# Side-chain substitutions in a minibinder against Martelella nitrate reductase

The target is a nitrate reductase from Martelella, and the sequence used may represent only one of its domains. The site is a β-sheet face, its exposed edge strand and a neighboring helix. All structures and effects described here come from computational prediction, so real binding may differ.

Target sequence: MSHSFINPLAPRGHNIVNAASSIKEWTRAALSLDDSDIVSVNELACHLPGCPPKEAVILVMSGSGSVRKISIHKAIVDVRACDLCAALEVSQP

Starting binder, 86 residues: GASAARVRVDTIRPVDSDEVVAIVWRFRNFVVLLDVRSPRRAVTIYPASTSARELARILRERDGVPYRAEPAPNARVHKKNVIVVQ

A model of the two together, with the target as the first chain:
Amino acid sequence: MSHSFINPLAPRGHNIVNAASSIKEWTRAALSLDDSDIVSVNELACHLPGCPPKEAVILVMSGSGSVRKISIHKAIVDVRACDLCAALEVSQP
Amino acid sequence: GASAARVRVDTIRPVDSDEVVAIVWRFRNFVVLLDVRSPRRAVTIYPASTSARELARILRERDGVPYRAEPAPNARVHKKNVIVVQ
Repeated sequence: MSHSFINPLAPRGHNIVNAASSIKEWTRAALSLDDSDIVSVNELACHLPGCPPKEAVILVMSGSGSVRKISIHKAIVDVRACDLCAALEVSQP
Repeated sequence: GASAARVRVDTIRPVDSDEVVAIVWRFRNFVVLLDVRSPRRAVTIYPASTSARELARILRERDGVPYRAEPAPNARVHKKNVIVVQ
């Protein structure tokens, strides 16, 4: 076990490409997407007062021409699977 | 030009301002417009044949303000469909 690599001060798990790949996988699984569906993972910065400083915007585009926006108020590298699940849940009694 | 294919994001701005009012993503089958000035950050989808210039004209008709569309200078494409817009 070489967990001396684990350093809470180092942002080693914040590679944006790897994080986005995980987000895409989670999104495809949660929505049962197939090859005709396109998932785009985007990060937007906002500098306005009261605006979240970073927002992950997931665009899910079906082959039929519909689009779904999933917004998570975190940078891409900080998004966790539970954040995605929470963002996808509509009020469920 | 020669490198235009690697940037699949455009911004729409007023002709006389650098304020971004919309971000336009071009995908294989469709174009997506995000209105970044709206509190709701509304998204609209358009046919893939829709140019960014046509979208600027559509927004002009909506707002009464002349717009221009240009490749997004601050967009970084890290991988297919992984984009950071600063």

Each mutant is compared with the baseline, the best design up to that point. Substitutions are always in the binder, and target residues are identified as such.

## 1. Val43→Tyr and Val85→Arg

Val43, in the binder's fourth strand, rests against target Val67 and Lys69. Val85, in the last strand, forms backbone hydrogen bonds with target Glu43 and Ala45 and touches target Leu44.

The pair is predicted to destabilize the complex. No reliable binding arrangement emerges. Either a bulky ring or a charge beside a leucine could be responsible.

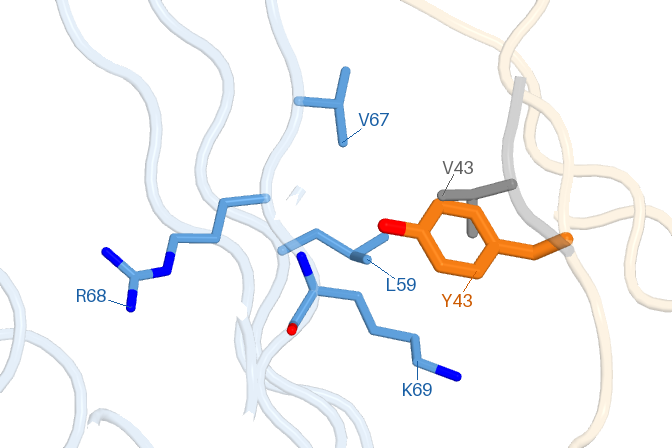
Val43→Tyr near target Leu59, Val67 and Lys69, with the old side chain gray, the new one orange and target residues blue. In every panel, a dashed line is a polar contact in that particular model; the discussion ignores those that don't recur across predictions.

## 2. Ile23→Val

Ile23, in the second strand, contacts target Leu44.

Shortening it is predicted to diminish binding, and the binder's placement becomes uncertain. The missing methyl group may be needed to reach the leucine or to support the binder's own sheet.

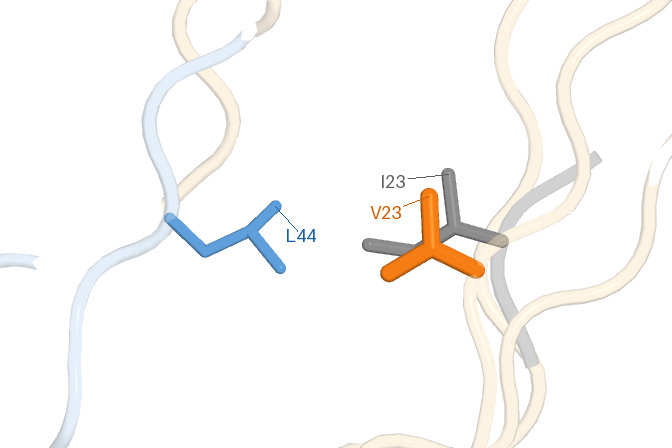
Ile23→Val beside target Leu44.

## 3. Val32→Ala and Arg41→Ile

Val32, in the third strand, lies against target Met61, while the loop residue Arg41 only grazes target Lys69.

Together the substitutions are predicted to destabilize the complex. The mutant cannot be docked with confidence, and the loss of nonpolar surface at position 32 cannot be separated from the loss of charge at 41.

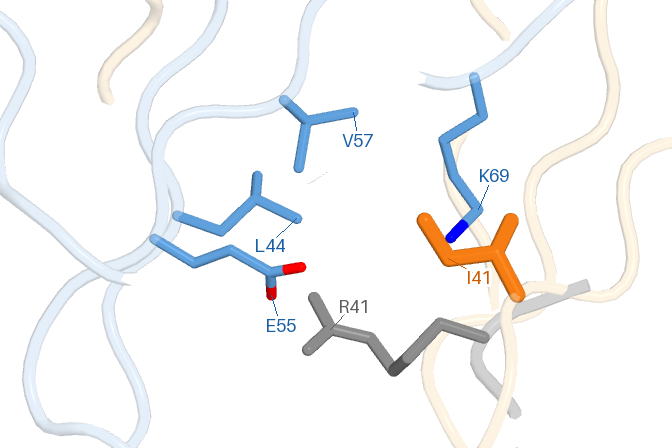
Arg41→Ile, overlaid on the earlier design's pose, near target Leu44, Glu55, Val57 and Lys69.

## 4. Val43→Phe

This mutant changes only the valine that meets target Val67 and Lys69.

Phenylalanine is predicted to diminish binding, again leaving the pose unresolved. Together with the tyrosine mutant, this suggests that the space between the sheets is too tight here for an aromatic ring.

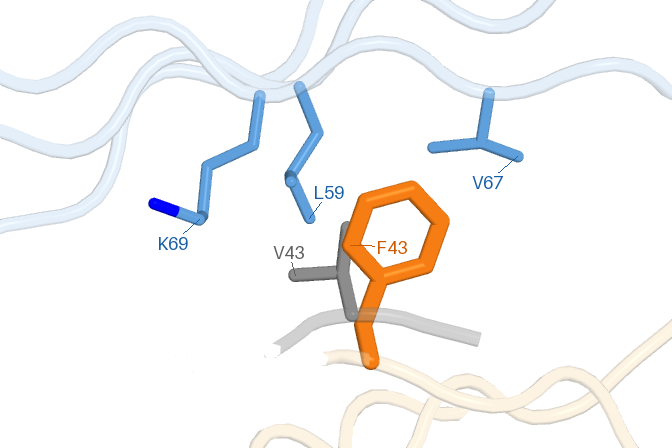
Val43→Phe near target Leu59, Val67 and Lys69.

## 5. Lys80→Asn, Asn81→Asp and Val82→Pro

These residues form the loop before the last strand. The Lys80 backbone hydrogen-bonds to target Lys24, Asn81 touches target Ser40 and pairs with the backbone of target Val41, and Val82 contacts target Ala20.

The new loop is predicted to boost binding greatly, and this mutant becomes the baseline. The binder shifts, setting Pro82 against Ile16, Val17 and Ala20 of the target helix. Asp81 meets target Pro8, and Asn80 only brushes target Ala20 and Lys24.

Elsewhere, Val32, Val36 and Ser38 gain contacts with target Val67, Leu44 and Leu48, respectively. Trp25 loses its hydrogen bond to target Asn42, and His78 leaves target Ile16. Proline plausibly stiffens the loop while covering a hydrophobic patch, although its share of the gain is not isolated.

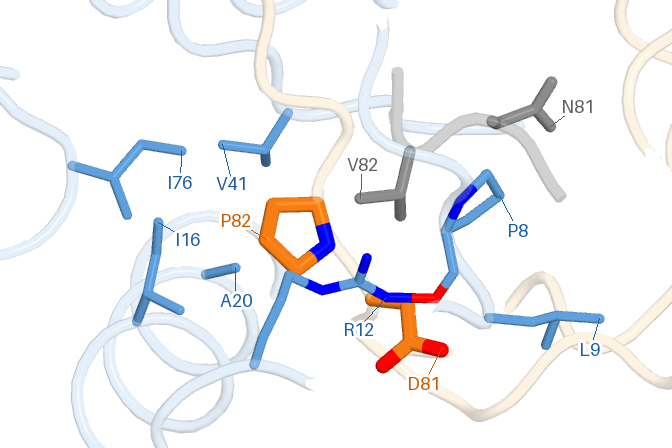
Val82→Pro and Asn81→Asp near target Pro8, Ile16, Ala20 and Val41.

## 6. Ala2→Val, Glu19→Ala and Arg76→Tyr

All three positions are in loops. Ala2 has no lasting target contact, while Glu19 and Arg76 skim target His3 and Leu9, respectively.

A large destabilization of the complex is predicted. None of the new side chains engages the target steadily, but the pose moves. Ile83 loses its backbone pairing with target Glu43, and Val84 leaves target Ile6 and Glu43. New hydrogen bonds from the His78 and Asp81 backbones to target Lys24 apparently do not compensate for the disturbed strand.

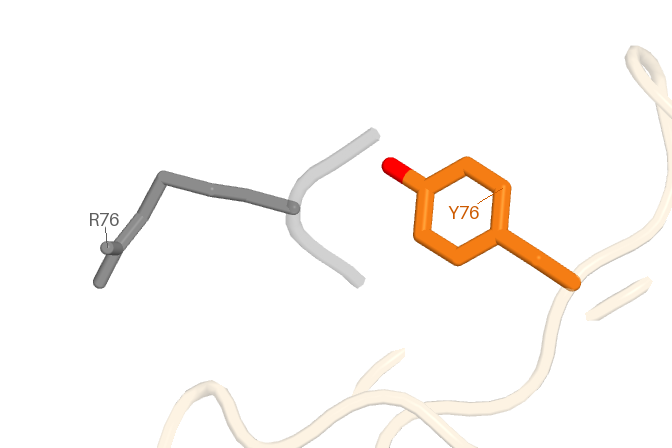
Arg76→Tyr, with the old binder overlaid on the new pose and no target residue close enough to draw.

## 7. Val36→Ile and Arg76→Tyr

The loop residue Val36 contacts target Leu44, and Arg76 lies just within reach of target Leu9.

This combination is predicted to diminish binding. Ile36 keeps the leucine contact, and Tyr76 finds no steady partner. The Asn80 backbone gains a hydrogen bond to target Lys24, but Val84 and Gln86 lose contact with target Ile6. Tyr76 is common to this mutant and the previous one, which makes it a suspect without proving it the cause.

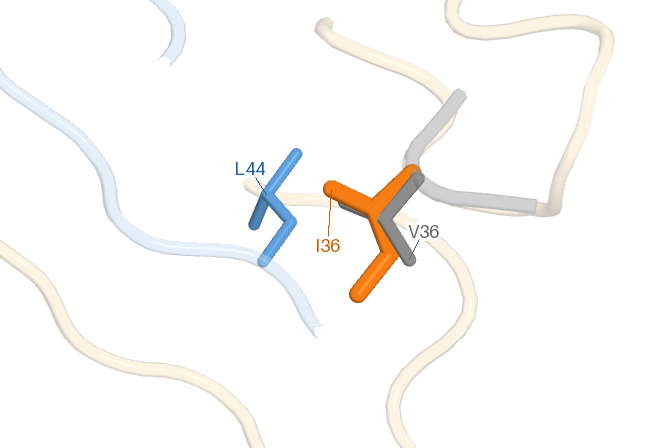
Val36→Ile beside target Leu44.

## 8. Arg28→Gly and Phe30→Gln

Arg28 occupies a loop with no persistent target contact. Phe30, in the third strand, lies against target Met61 and Gly65.

The substitutions are predicted to stabilize the complex, and both pass into the baseline. Gln30 stays against target Gly65 and hydrogen-bonds to its backbone, while Gly28 remains out of contact. Trp25 gains packing with target Ser40 and Met61, and the Lys79 backbone bonds to target Lys24. Ser38 and Ile45 lose contact with target Leu48 and Ser66, respectively. An amide may suit exposed backbone better than a phenyl ring does, and glycine may ease the turn.

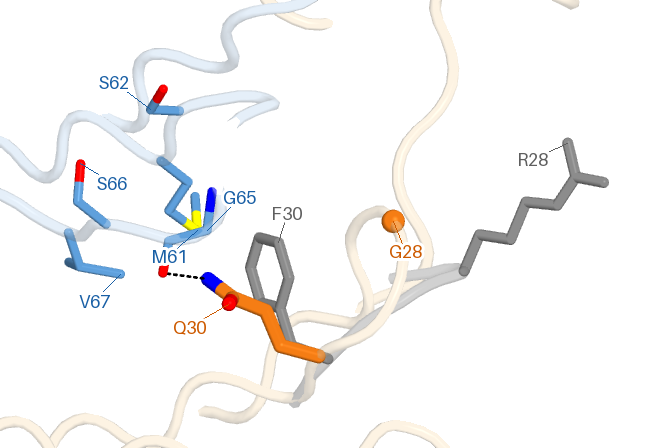
Phe30→Gln and Arg28→Gly near target Met61, Gly65 and Val67.

## 9. Val85→Asn

Val85 pairs with the backbone of target Glu43 and Ala45 and contacts target Leu44.

Asparagine here is predicted to destabilize the complex. It retains only slight contact with target Glu43. As the pose shifts, Ile83 loses its pairing with that residue and Pro82 leaves target Ala20, though Arg41 gains packing with target Glu55. Valine's hydrophobicity and preference for β-strands probably hold the edge in place, consistent with the arginine mutant.

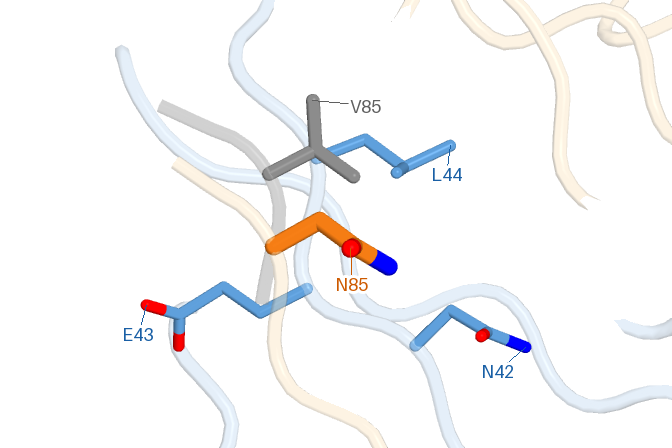
Val85→Asn near target Asn42, Glu43 and Leu44.

## 10. Leu34→Val and Asn80→His

Leu34, in the third strand, meets target Leu59, and the Asn80 backbone hydrogen-bonds to target Lys24.

Binding is predicted to diminish sharply, with no dependable pose. Valine may fit poorly against the target leucine, or histidine may disturb the loop.

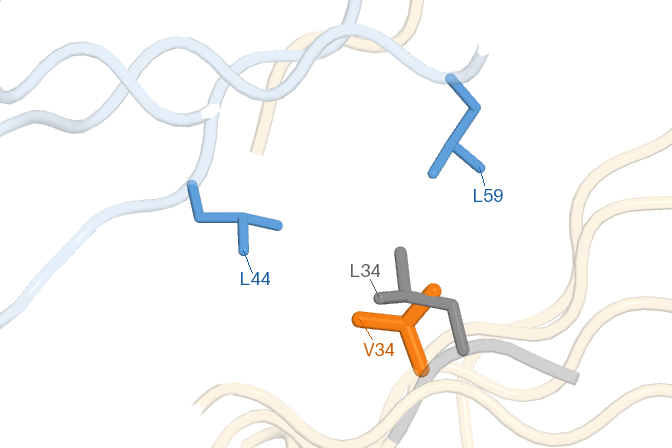
Leu34→Val near target Leu44 and Leu59.

## 11. Ile23→Leu, Arg41→Tyr and Ile83→Leu

Ile23 now only grazes target Asn42, and Ile83 pairs with the backbone of target Val41 and Glu43. Arg41 forms a salt bridge with target Glu55, lies against target Leu44 and hydrogen-bonds to the backbone of target Ala45. Its own backbone bonds to target Lys69.

The triple mutant is predicted to destabilize the complex severely, and its position is left undefined. Tyrosine cannot form the salt bridge, but replacing two β-branched strand residues may also contribute.

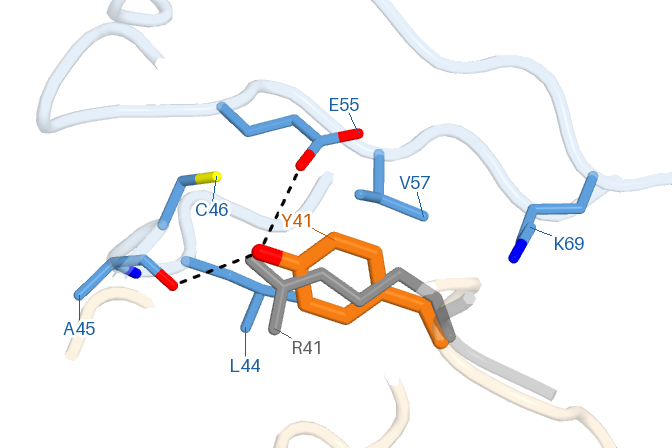
Arg41→Tyr near target Leu44, Ala45, Glu55 and Lys69.

## 12. Ala56→Glu

Ala56 sits in the binder's first helix and makes no sustained contact with the target.

Glutamate is predicted to boost binding and joins the baseline. It makes no steady target contact either, so the contacts do not explain the gain.

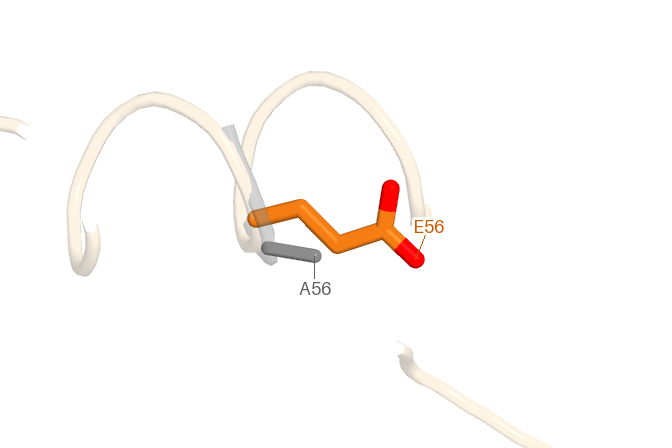
Ala56→Glu, with no target residue close enough to draw.

## 13. Phe27→Tyr, Val36→Gly and Val84→Ala

Phe27, in the second strand, covers target Ile38 and Met61. Val36 touches target Leu44, and Val84, in the last strand, touches target Glu43.

These changes are predicted to diminish binding substantially. Tyr27 keeps target Ile38 and hydrogen-bonds to the backbone of target Ser36, but loses target Met61. Gly36 and Ala84 make only marginal contacts. In the shifted pose, Leu34 gains target Asn42, Pro82 leaves target Ile16 and Ala20, and Ile83 unpairs from target Val41. The lost packing probably outweighs the new hydrogen bond.

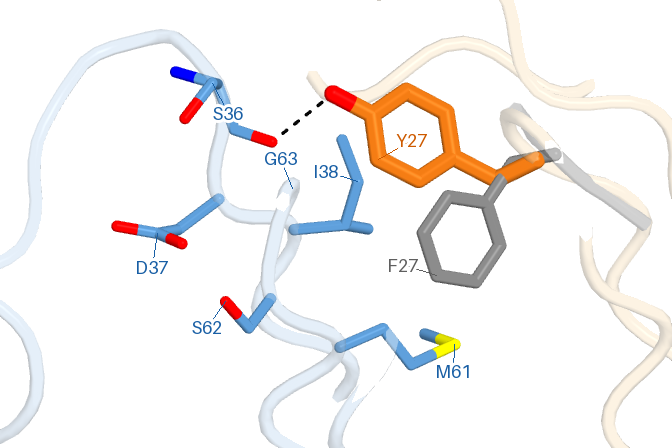
Phe27→Tyr near target Ser36, Ile38 and Met61.

## 14. Val32→Thr

Val32 sits against target Met61 and Val67.

Threonine is predicted to leave binding essentially unchanged, and the baseline keeps valine. Thr32 holds target Val67 but not Met61. Its similar branched shape may be enough here, a feature the earlier alanine lacks.

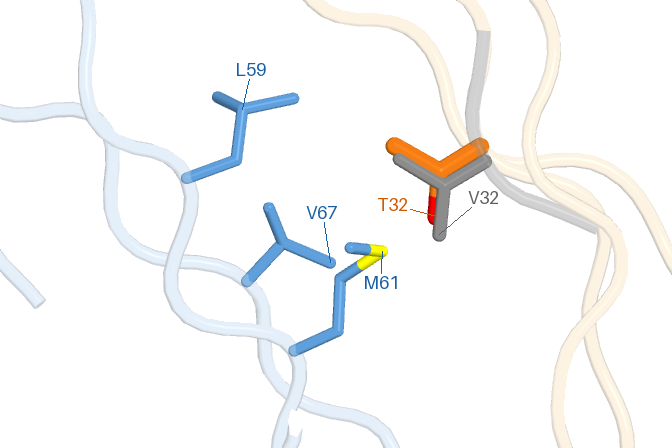
Val32→Thr near target Leu59, Met61 and Val67.

## 15. Arg41→Met

This single substitution replaces the arginine that links target Leu44, Ala45, Glu55 and Lys69.

It is predicted to destabilize the complex strongly. Met41 lies against target Leu44 and Glu55 and preserves the backbone bond to target Lys69, but the salt bridge and the bond to target Ala45 disappear. Arginine's charged, hydrogen-bonding tip therefore appears to supply what packing alone cannot.

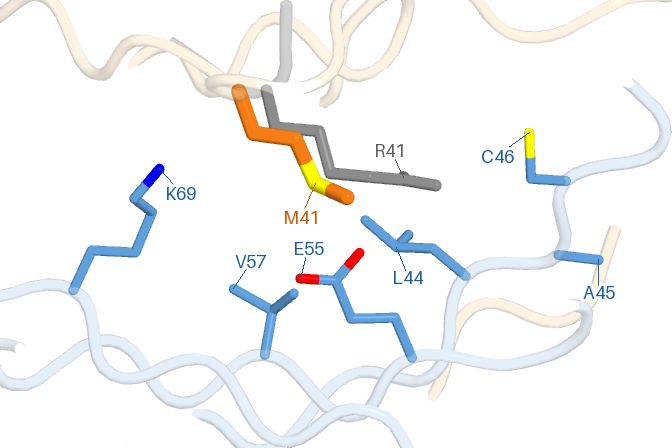
Arg41→Met near target Leu44, Ala45, Glu55 and Lys69.

## 16. Leu34→Ile, Arg41→Ala and Val84→Asn

Leu34 contacts target Leu59, Arg41 makes its polar network around target Glu55, and Val84 contacts target Glu43.

The prediction is for greatly diminished binding, without a credible docked structure. Losing the arginine could be sufficient, given the methionine mutant, so little can be concluded about the other substitutions.

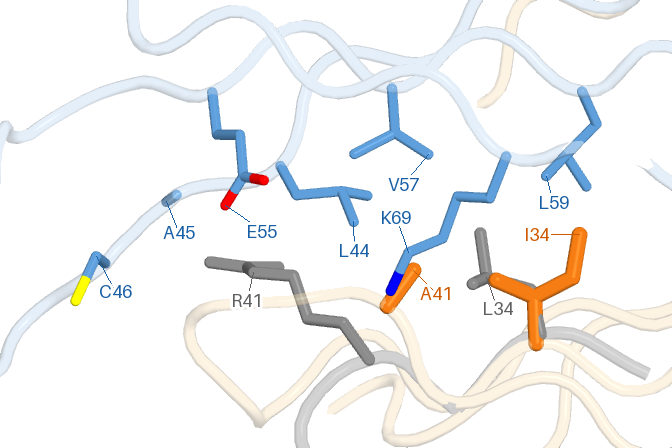
Arg41→Ala and Leu34→Ile, overlaid on the earlier design's pose, near target Leu44, Glu55 and Leu59.

## 17. Ser38→Lys and Arg41→Gln

In the current baseline, the loop residue Ser38 again touches target Leu48, and Arg41 pairs with target Glu55.

The double mutant is predicted to destabilize the complex. The pose shifts, and Lys38 takes over the salt bridge to target Glu55. Gln41 hydrogen-bonds to target Glu55 and Lys69 and keeps target Leu44, but misses the target Ala45 backbone. These polar contacts may explain why the loss is milder than with methionine.

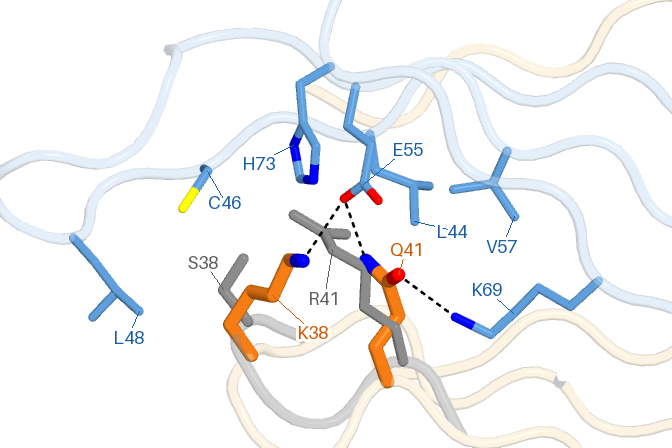
Arg41→Gln and Ser38→Lys near target Leu44, Leu48, Glu55 and Lys69.

## 18. Leu34→Ile and Ser38→Met

Leu34 and Ser38 contact target Leu59 and Leu48, respectively.

The pair is predicted to diminish binding markedly, and no trustworthy pose remains. Every mutant with a β-branched residue at position 34 fares this way, suggesting that leucine's shape matters, although each carries other changes.

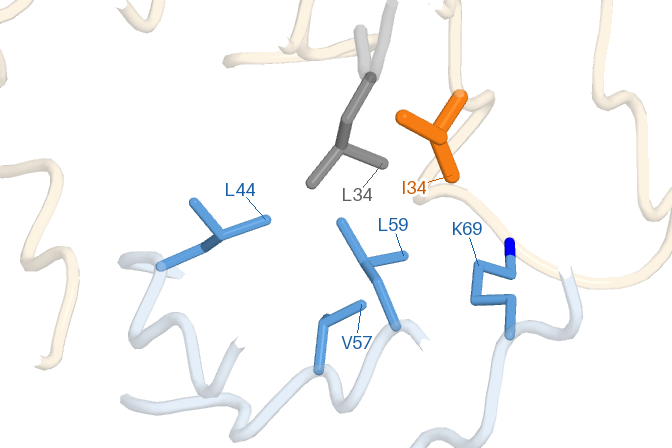
Leu34→Ile near target Leu44, Val57 and Leu59.

## The final design and what the target favors

The best design is mutant 12, which carries Arg28→Gly, Phe30→Gln, Ala56→Glu, Lys80→Asn, Asn81→Asp and Val82→Pro. It is predicted to bind far better than the starting design, through a confidently modelled interface.

Final sequence: GASAARVRVDTIRPVDSDEVVAIVWRFGNQVVLLDVRSPRRAVTIYPASTSARELERILRERDGVPYRAEPAPNARVHKNDPIVVQ

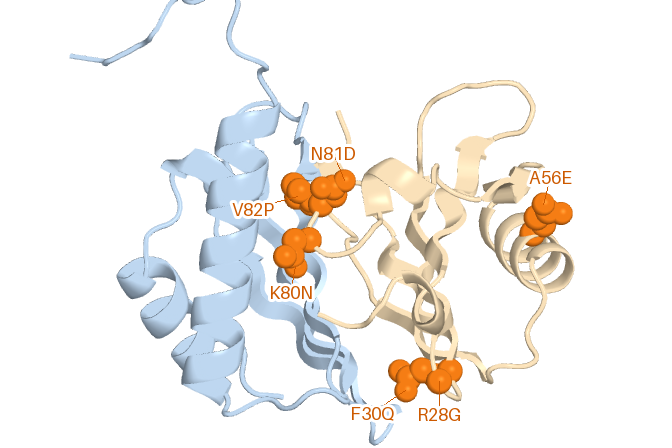
The final complex, with the target pale blue, the binder pale orange and side chains that differ from the start as orange spheres.

The predictions favor a binder that extends the target's sheet, with β-branched Ile83 and Val85 pairing along target Val41, Glu43 and Ala45. Just before that strand, they favor a loop that sets Pro82 on target Ile16, Val17 and Ala20 and offers backbone hydrogen bonds to target Lys24.

Across the sheet face, the favored side chains are mostly nonpolar and closely fitted. Trp25 and Phe27 cover the area around target Met61, Leu34 meets target Leu59, Val36 meets target Leu44, and Val43 fits against target Val67 and Lys69. Position 32 accepts valine or threonine. At the margins, the predictions favor Arg41 between target Glu55 and the target Ala45 backbone, and Gln30, introduced with Gly28, at target Gly65.

The clearest changes to avoid are an aromatic ring at binder position 43, loss of Arg41, a polar residue at 85 and, at least in the starting pose, shortening Ile23. Combined mutants also argue, less conclusively, against β-branching at 34, tyrosine at 76 and trimming Val36 or Val84.